# Editing a nanobody against a DUF3168 domain-containing protein

The target is a DUF3168 domain-containing protein from Pumilibacteraceae, and the sequence used may be one domain of it. The binding site spans helices, strands and loops, mixing nonpolar side chains with charged ones.

Target sequence: MKDICQAVYEYLCSRKEITARVKDRIYPIILPQSAPLPAIVYAPVLANYDSALQGDTGYVRQTVQFVSHDTTYKKTRELSRLIKKALQDYKGDMCGLNIQAVFIKSDYEYNGNTALKFDTEEYMSSIEFEIHFNEK

Starting nanobody: QVQLQESGGGLVQAGGSLRLSCVASGRTISDLVNVWFRQAPGKERKFVAAIMGGSIIYAESVKGRFTISRDNAKNTVHLQMNSLKPEDTAVYYCHSATYNGLEEYWGKGTQVTVSS

Backbone model:
């Protein structure tokens, strides 16, 4: 059974406008140390494990966060906008998972002053979607 | 003081198979996001596969040929690599991270060389 994180990963990898920017730099949970930019990080929100188990009908509401990383926040904003365009109001098949609805939960851009990534200035833009789908 | 150690690399002919192992010490691997990366000479490090909770994710280039799994009793993550191609030649790195994204750990890597 394919889960939402696998479906989202594969879907973003299929979007030419996204892969033209990040190539295959789409990572789960955290940006790995020394990863080249630009990149996208996706993560399920931890509280959503409990909501993913709710619903006797197999209807699941999962929040997934997408963080765009780049060398300027203008570029992160552009990348985040591409993610938003690809996912907002999506309905139907997503790489074998039936998506019922997608809602934006939050959309903000910030200068990520995270000195943990040595040798590069790094900017971040975050968008969260609540994705509704059926588990079979 | 989490430590990750890879093993199972080597030289193999195209079409062959290898099984990589990553043994963790200092922490239970089922509590972490476990990832394999690979890096070919002169190229950037690339995502290969991840296991996180019940989710398994593969890079498109390896889907259907590689299988990631965990053996919790041995605190070990495996990468079964079948139908190997010369383009799979790389150093393979074991990577683990906490779910809050605050800690990450790397192995030293194991060489996989696929000859045509």

Residues are numbered sequentially along each chain, not by an antibody scheme. All structures and changes in binding described here are computed, not measured. Each step edits the best design so far, called the reference.

At the start, the binder's CDR2 loop lies against target Cys5, Tyr9 and their neighbours, CDR1 meets target Ile29, and CDR3 meets target Ile30 and Gln33. The binder's framework adds aromatic contacts and salt bridges.

1. Do Thr98Asp and Glu104Gln, both in CDR3, reduce the binder's predicted affinity? Yes, they reduce it greatly, so the starting design remains the reference. Thr98 grazes target Ile29, whereas Asp98 finds no steady partner. Glu104 rests against target Ile30 and Gln33 and hydrogen-bonds to the Gln33 backbone, but Gln104 here keeps only the Ile30 contact. A carboxylate beside nonpolar Ile29 may unsettle the loop, although this step does not separate the edits.

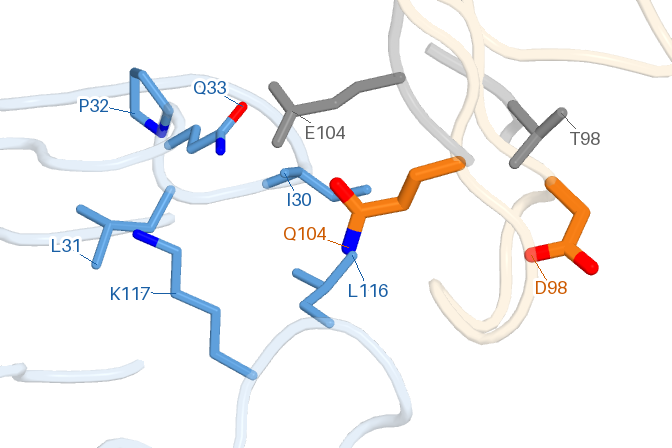
Thr98Asp and Glu104Gln near target Ile30, Pro32 and Gln33, with old side chains gray, new ones orange and target residues blue. Here and below, any dashes link polar atoms that lie close in one sampled model; the text counts only contacts that most of the models share.

2. Do Met52Phe in CDR2, with Tyr99Lys and Glu104Gln in CDR3, give the target a stronger partner than the reference? Yes, a stronger one is predicted, and all three edits carry forward. Phe52 keeps methionine's contacts with target Pro28 and Ile29 and trades Cys5 for Pro44, a good partner for an aromatic ring. Lys99 lies against target Ile29, which tyrosine only brushes. Gln104 retains the glutamate's contacts, adding target Pro32 and a hydrogen bond to the target's Leu31 backbone. Elsewhere, binder Tyr58 gains a backbone hydrogen bond to target Gln6, and binder His95 meets target Pro32. No edit earns sole credit, but glutamine evidently can fit at 104.

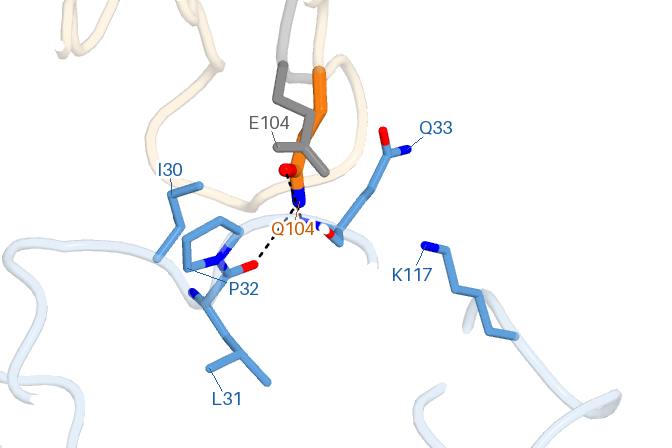
Glu104Gln beside target Ile30, Leu31, Pro32 and Gln33.

3. If the CDR2 variant Ala59Trp were built, would it beat the reference at binding? Probably not; it is predicted to fall far short and is dropped. Alanine scarcely reaches target Tyr9, while tryptophan presses against both Tyr9 and Asp24. Binder His95 loses target Pro32. The rigid ring may crowd this spot or shield the Asp24 charge from water without balancing it, so added contact need not help.

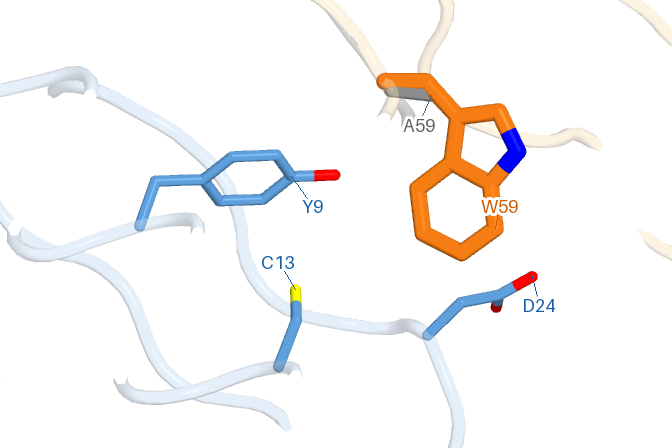
Ala59Trp with target Tyr9, Cys13 and Asp24.

4. Does the Ile57Ser variant gain or lose affinity compared with the reference? It loses a great deal of predicted affinity and is set aside. In CDR2, Ile57 nestles against target Cys5, Gln6 and Tyr9. The serine variant cannot be placed reliably on the target, so its contacts are unknown. A small polar side chain probably leaves this helix face poorly covered.

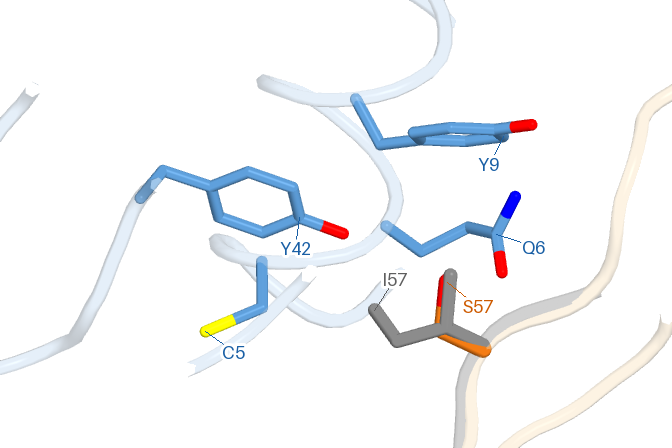
Ile57Ser, overlaid on the earlier design's pose, with target Cys5, Gln6, Tyr9 and Tyr42.

5. Do Ser55Arg in CDR2 and Gln104Ser in CDR3 leave the target bound more firmly? No, far less firmly in the prediction, and the reference stands. Ser55 hydrogen-bonds to target Asp3, and Gln104 to the backbone of target Leu31 and Gln33. The variant has no dependable binding position. Serine may be too short to replace the glutamine's bonds, though the arginine could also be responsible.

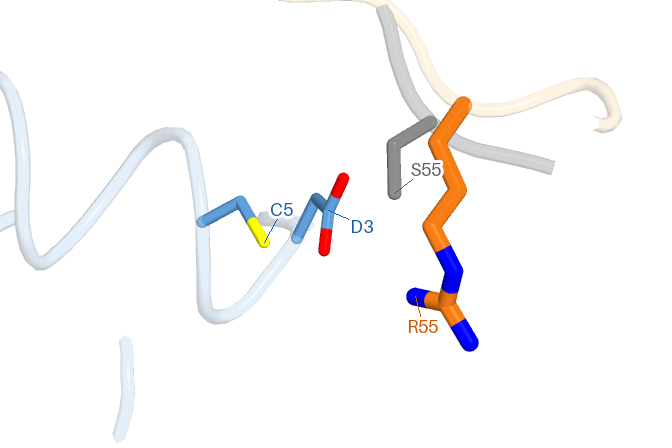
Ser55Arg, overlaid on the earlier design's pose, near target Asp3 and Cys5.

6. Does Phe52Leu in CDR2 reduce the binder's modelled affinity? Yes, sharply, so phenylalanine stays. Its ring contacts target Pro28, Ile29 and Pro44, while the leucine variant's placement is uncertain. Leucine is also hydrophobic, which suggests that reach and shape matter here too.

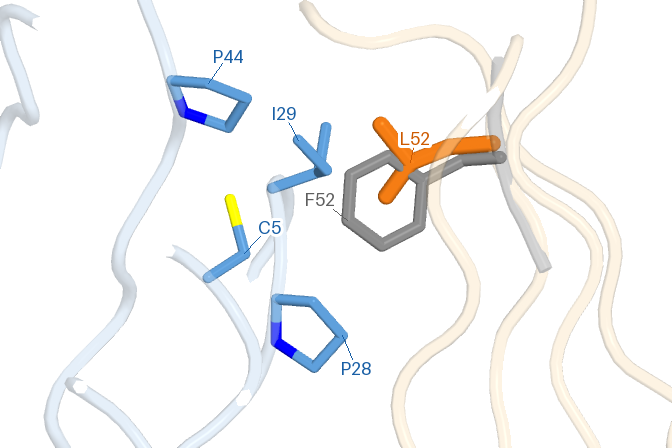
Phe52Leu among target Cys5, Pro28, Ile29 and Pro44.

7. Does Ala59Arg in CDR2 give the target a stronger partner? Yes, it is predicted to be stronger and becomes the reference. Where alanine only skims target Tyr9, arginine forms a salt bridge with target Asp24. Binder Ile57 also picks up target Tyr42, while binder His95 loses target Pro32. That same loss accompanies tryptophan in step 3, so the likelier distinction is arginine's flexible chain and complementary charge.

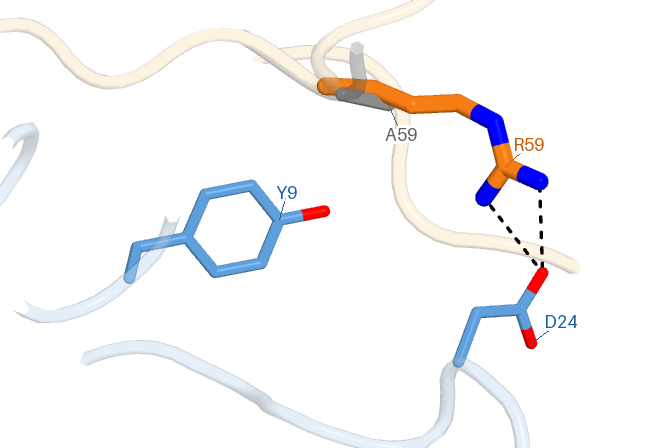
Ala59Arg with target Tyr9 and Asp24.

8. Would a variant with Ile56Ser and Ile57Leu in CDR2 and Gln104Ile in CDR3 beat the reference? Probably not; its computed binding is far weaker, and it is discarded. In the reference, Ile56 lightly touches target Asp3 and Gln6, while Ile57 fits against target Cys5, Tyr9, Pro28 and Tyr42. No trustworthy arrangement emerges for the variant. Leucine branches differently at 57, and an isoleucine side chain at 104 cannot hydrogen-bond to the target backbone. Either could contribute, but none of the edits is isolated.

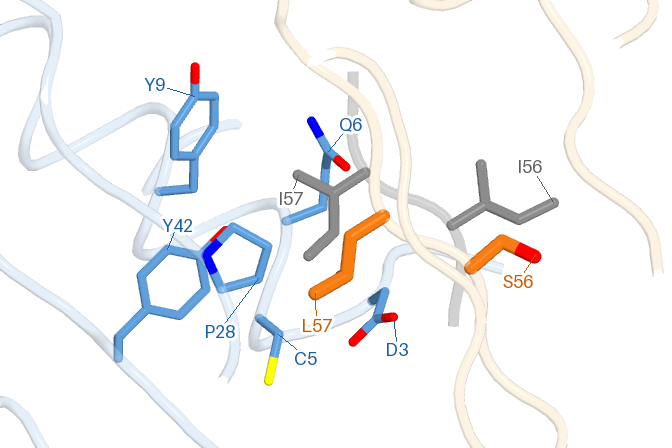
Ile56Ser and Ile57Leu near target Asp3, Cys5, Gln6, Tyr9, Pro28 and Tyr42.

9. Does the binder gain or lose affinity with Ala50Val and Ser55Asp in CDR2? It loses heavily in the prediction, and neither edit is kept. Val50 makes fuller contact with target Pro28 than alanine does. Asp55 gives up serine's hydrogen bond to target Asp3 and merely grazes target Pro44, which binder Phe52 no longer contacts. Repulsion between the two aspartates is plausible, though crowding by valine cannot be excluded.

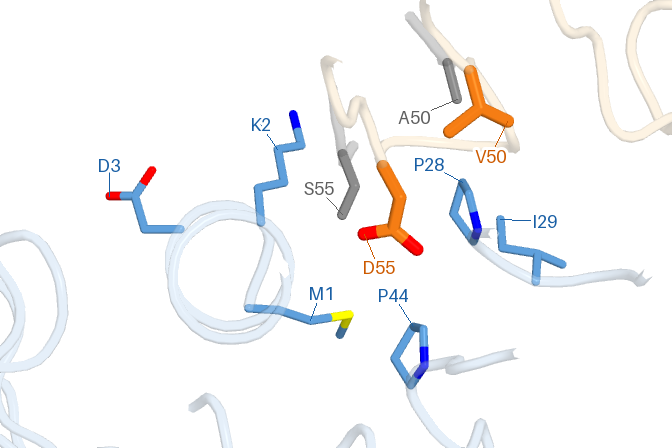
Ala50Val and Ser55Asp with target Asp3, Pro28, Ile29 and Pro44.

10. Does Asn100Leu in CDR3 leave the target held more firmly than the reference does? No, it is expected to be held less firmly, so asparagine stays. Both side chains make only glancing contact with target Ile30, and the contacts do not explain the decline.

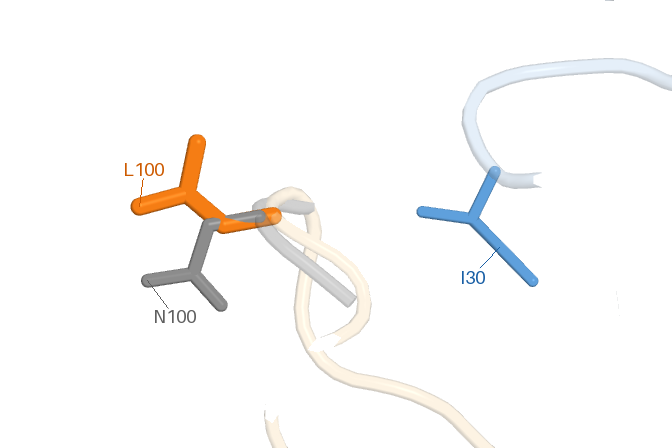
Asn100Leu beside target Ile30.

11. Do the CDR2 edits Ile57Thr and Arg59Ser reduce predicted affinity? Yes, by a wide margin, leaving the reference unchanged. The modelled complex is too uncertain to supply new contacts. Threonine keeps isoleucine's branching but offers less nonpolar surface to target Cys5, Tyr9, Pro28 and Tyr42. Serine cannot make arginine's salt bridge with target Asp24, so both edits may carry a cost.

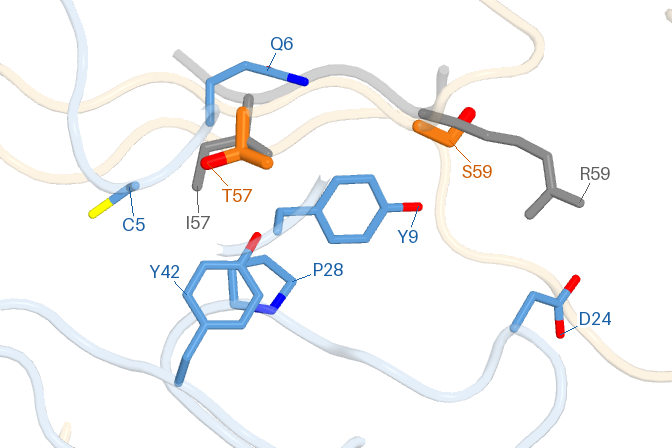
Ile57Thr and Arg59Ser with target Cys5, Tyr9, Asp24, Pro28 and Tyr42.

12. Do Phe52Pro and Tyr58Leu in CDR2 make a stronger partner for the target? No, a much weaker one is predicted, and both edits are dropped. Pro52 keeps the contact with target Ile29 but loses Pro44. Leu58 preserves the backbone hydrogen bond to target Gln6. Proline's short reach and constrained backbone may be the problem, but losing the tyrosine ring could matter too.

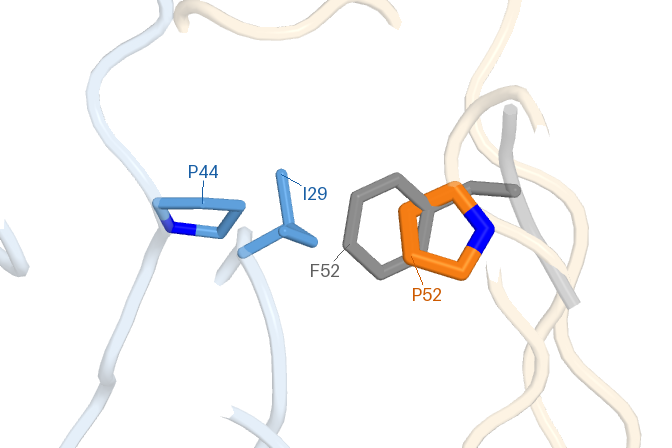
Phe52Pro with target Ile29 and Pro44.

13. If built, would a CDR2 variant with Phe52His, Ser55Asp and Ile57His bind better than the reference? Probably not; it is predicted to trail far behind and is not kept. His52 holds target Ile29 but not Pro44, and Asp55 loses the bond to target Asp3. His57 trades target Tyr9 for Ile29. Binder Ala50 gains target Pro28, but binder Phe47 leaves target Tyr9, binder Ala97 leaves target Ile30, and binder Gln104 loses its bond to target Leu31. These scattered losses suggest that a more polar CDR2 shifts how the whole nanobody sits.

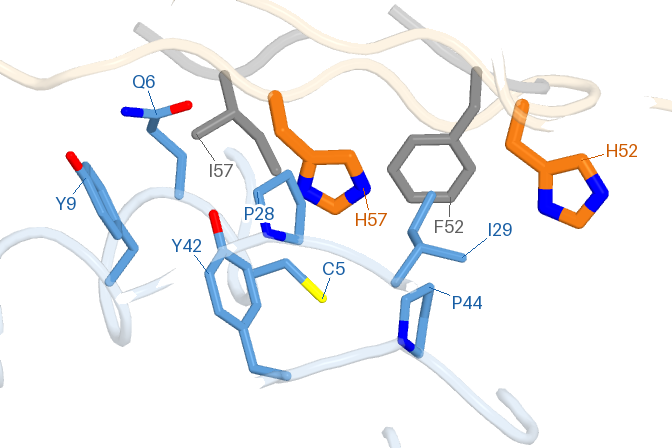
Phe52His and Ile57His among target Cys5, Tyr9, Pro28, Ile29, Tyr42 and Pro44.

14. Is affinity gained or lost with Phe52Pro and Ser55Asp in CDR2 plus Ala97Asp in CDR3? The prediction is a large loss, so the reference holds. The original side chains meet target Ile29 and Pro44 from position 52, Asp3 from 55, and Ile30 from 97. The variant settles into no convincing position. A charge against nonpolar Ile30 is probably costly, but the other two edits already appear in poorly ranked variants.

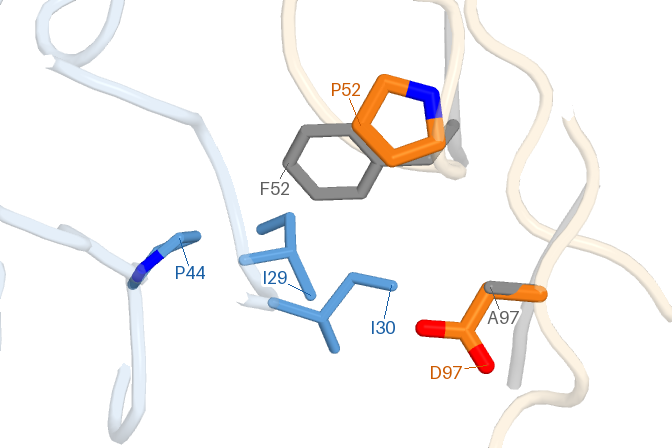
Phe52Pro and Ala97Asp, overlaid on the earlier design's pose, with target Ile29, Ile30 and Pro44.

15. Do Val33Leu in CDR1 and Ser55Ile in CDR2 leave the target bound more firmly? Yes, more firmly as modelled, and both edits are kept. The longer Leu33 retains target Ile29 and adds Ile30. Ile55 exchanges the hydrogen bond to target Asp3 for nonpolar contact with target Cys5 and Pro44. Binder Phe52 loses target Pro44 and binder Lys99 loses target Ile29, but the new packing appears to outweigh this, with each edit's share unknown. The Asp3 bond is thus dispensable here, hinting that its loss alone does not explain the Asp55 variants.

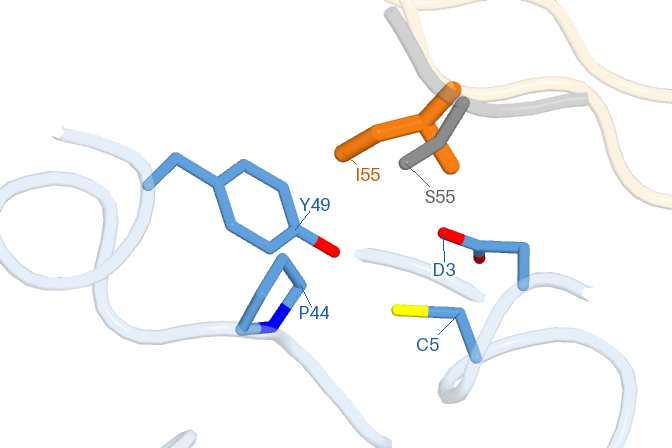
Ser55Ile with target Asp3, Cys5, Pro44 and Tyr49.

The design from step 15 is the best overall, with far better predicted binding than the start. It carries Val33Leu, Met52Phe, Ser55Ile, Ala59Arg, Tyr99Lys and Glu104Gln, and its interface is modelled with confidence.

Final nanobody: QVQLQESGGGLVQAGGSLRLSCVASGRTISDLLNVWFRQAPGKERKFVAAIFGGIIIYRESVKGRFTISRDNAKNTVHLQMNSLKPEDTAVYYCHSATKNGLEQYWGKGTQVTVSS

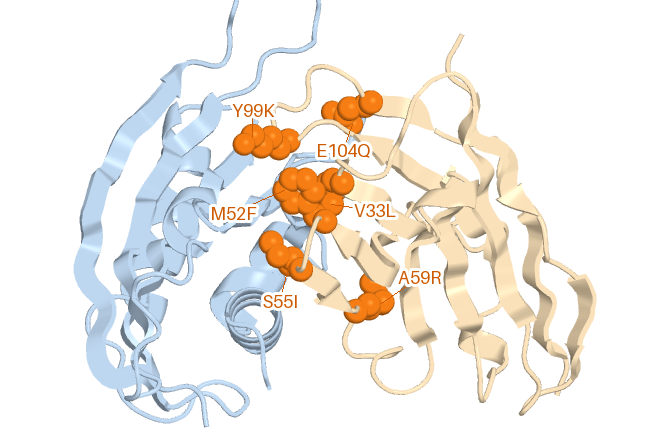
The whole final complex, with the target pale blue, the binder pale orange and side chains that differ from the start as orange spheres.

The predictions favor a binder that covers this target's nonpolar surface with well-fitted hydrophobic side chains. Binder Ile57 sits against target Cys5, Tyr9, Pro28 and Tyr42, and binder Ile55 against target Cys5 and Pro44. An aromatic ring at binder position 52, together with Leu33 and Ala97, covers target Ile29 and Ile30. The framework's Phe37, Phe47 and Trp106, never edited, extend the coverage to target Tyr27 and Pro32.

They also favor polar side chains with specific partners: arginine at binder position 59 for target Asp24, and glutamine at 104 for the backbone of target Leu31 and Gln33. Binder Glu44, Lys46 and Lys63, also unedited, form salt bridges with target Arg25, Asp24 and Glu10, respectively.

The clearest things to avoid in the binder, each predicted to weaken binding on its own, are serine at 57, leucine at 52, tryptophan at 59 and, less severely, leucine at 100. Combined edits warn more tentatively against charge at 55, aspartate at 97 or 98, proline or histidine at 52, the other replacements tried for Ile57, and a short or nonpolar side chain at 104.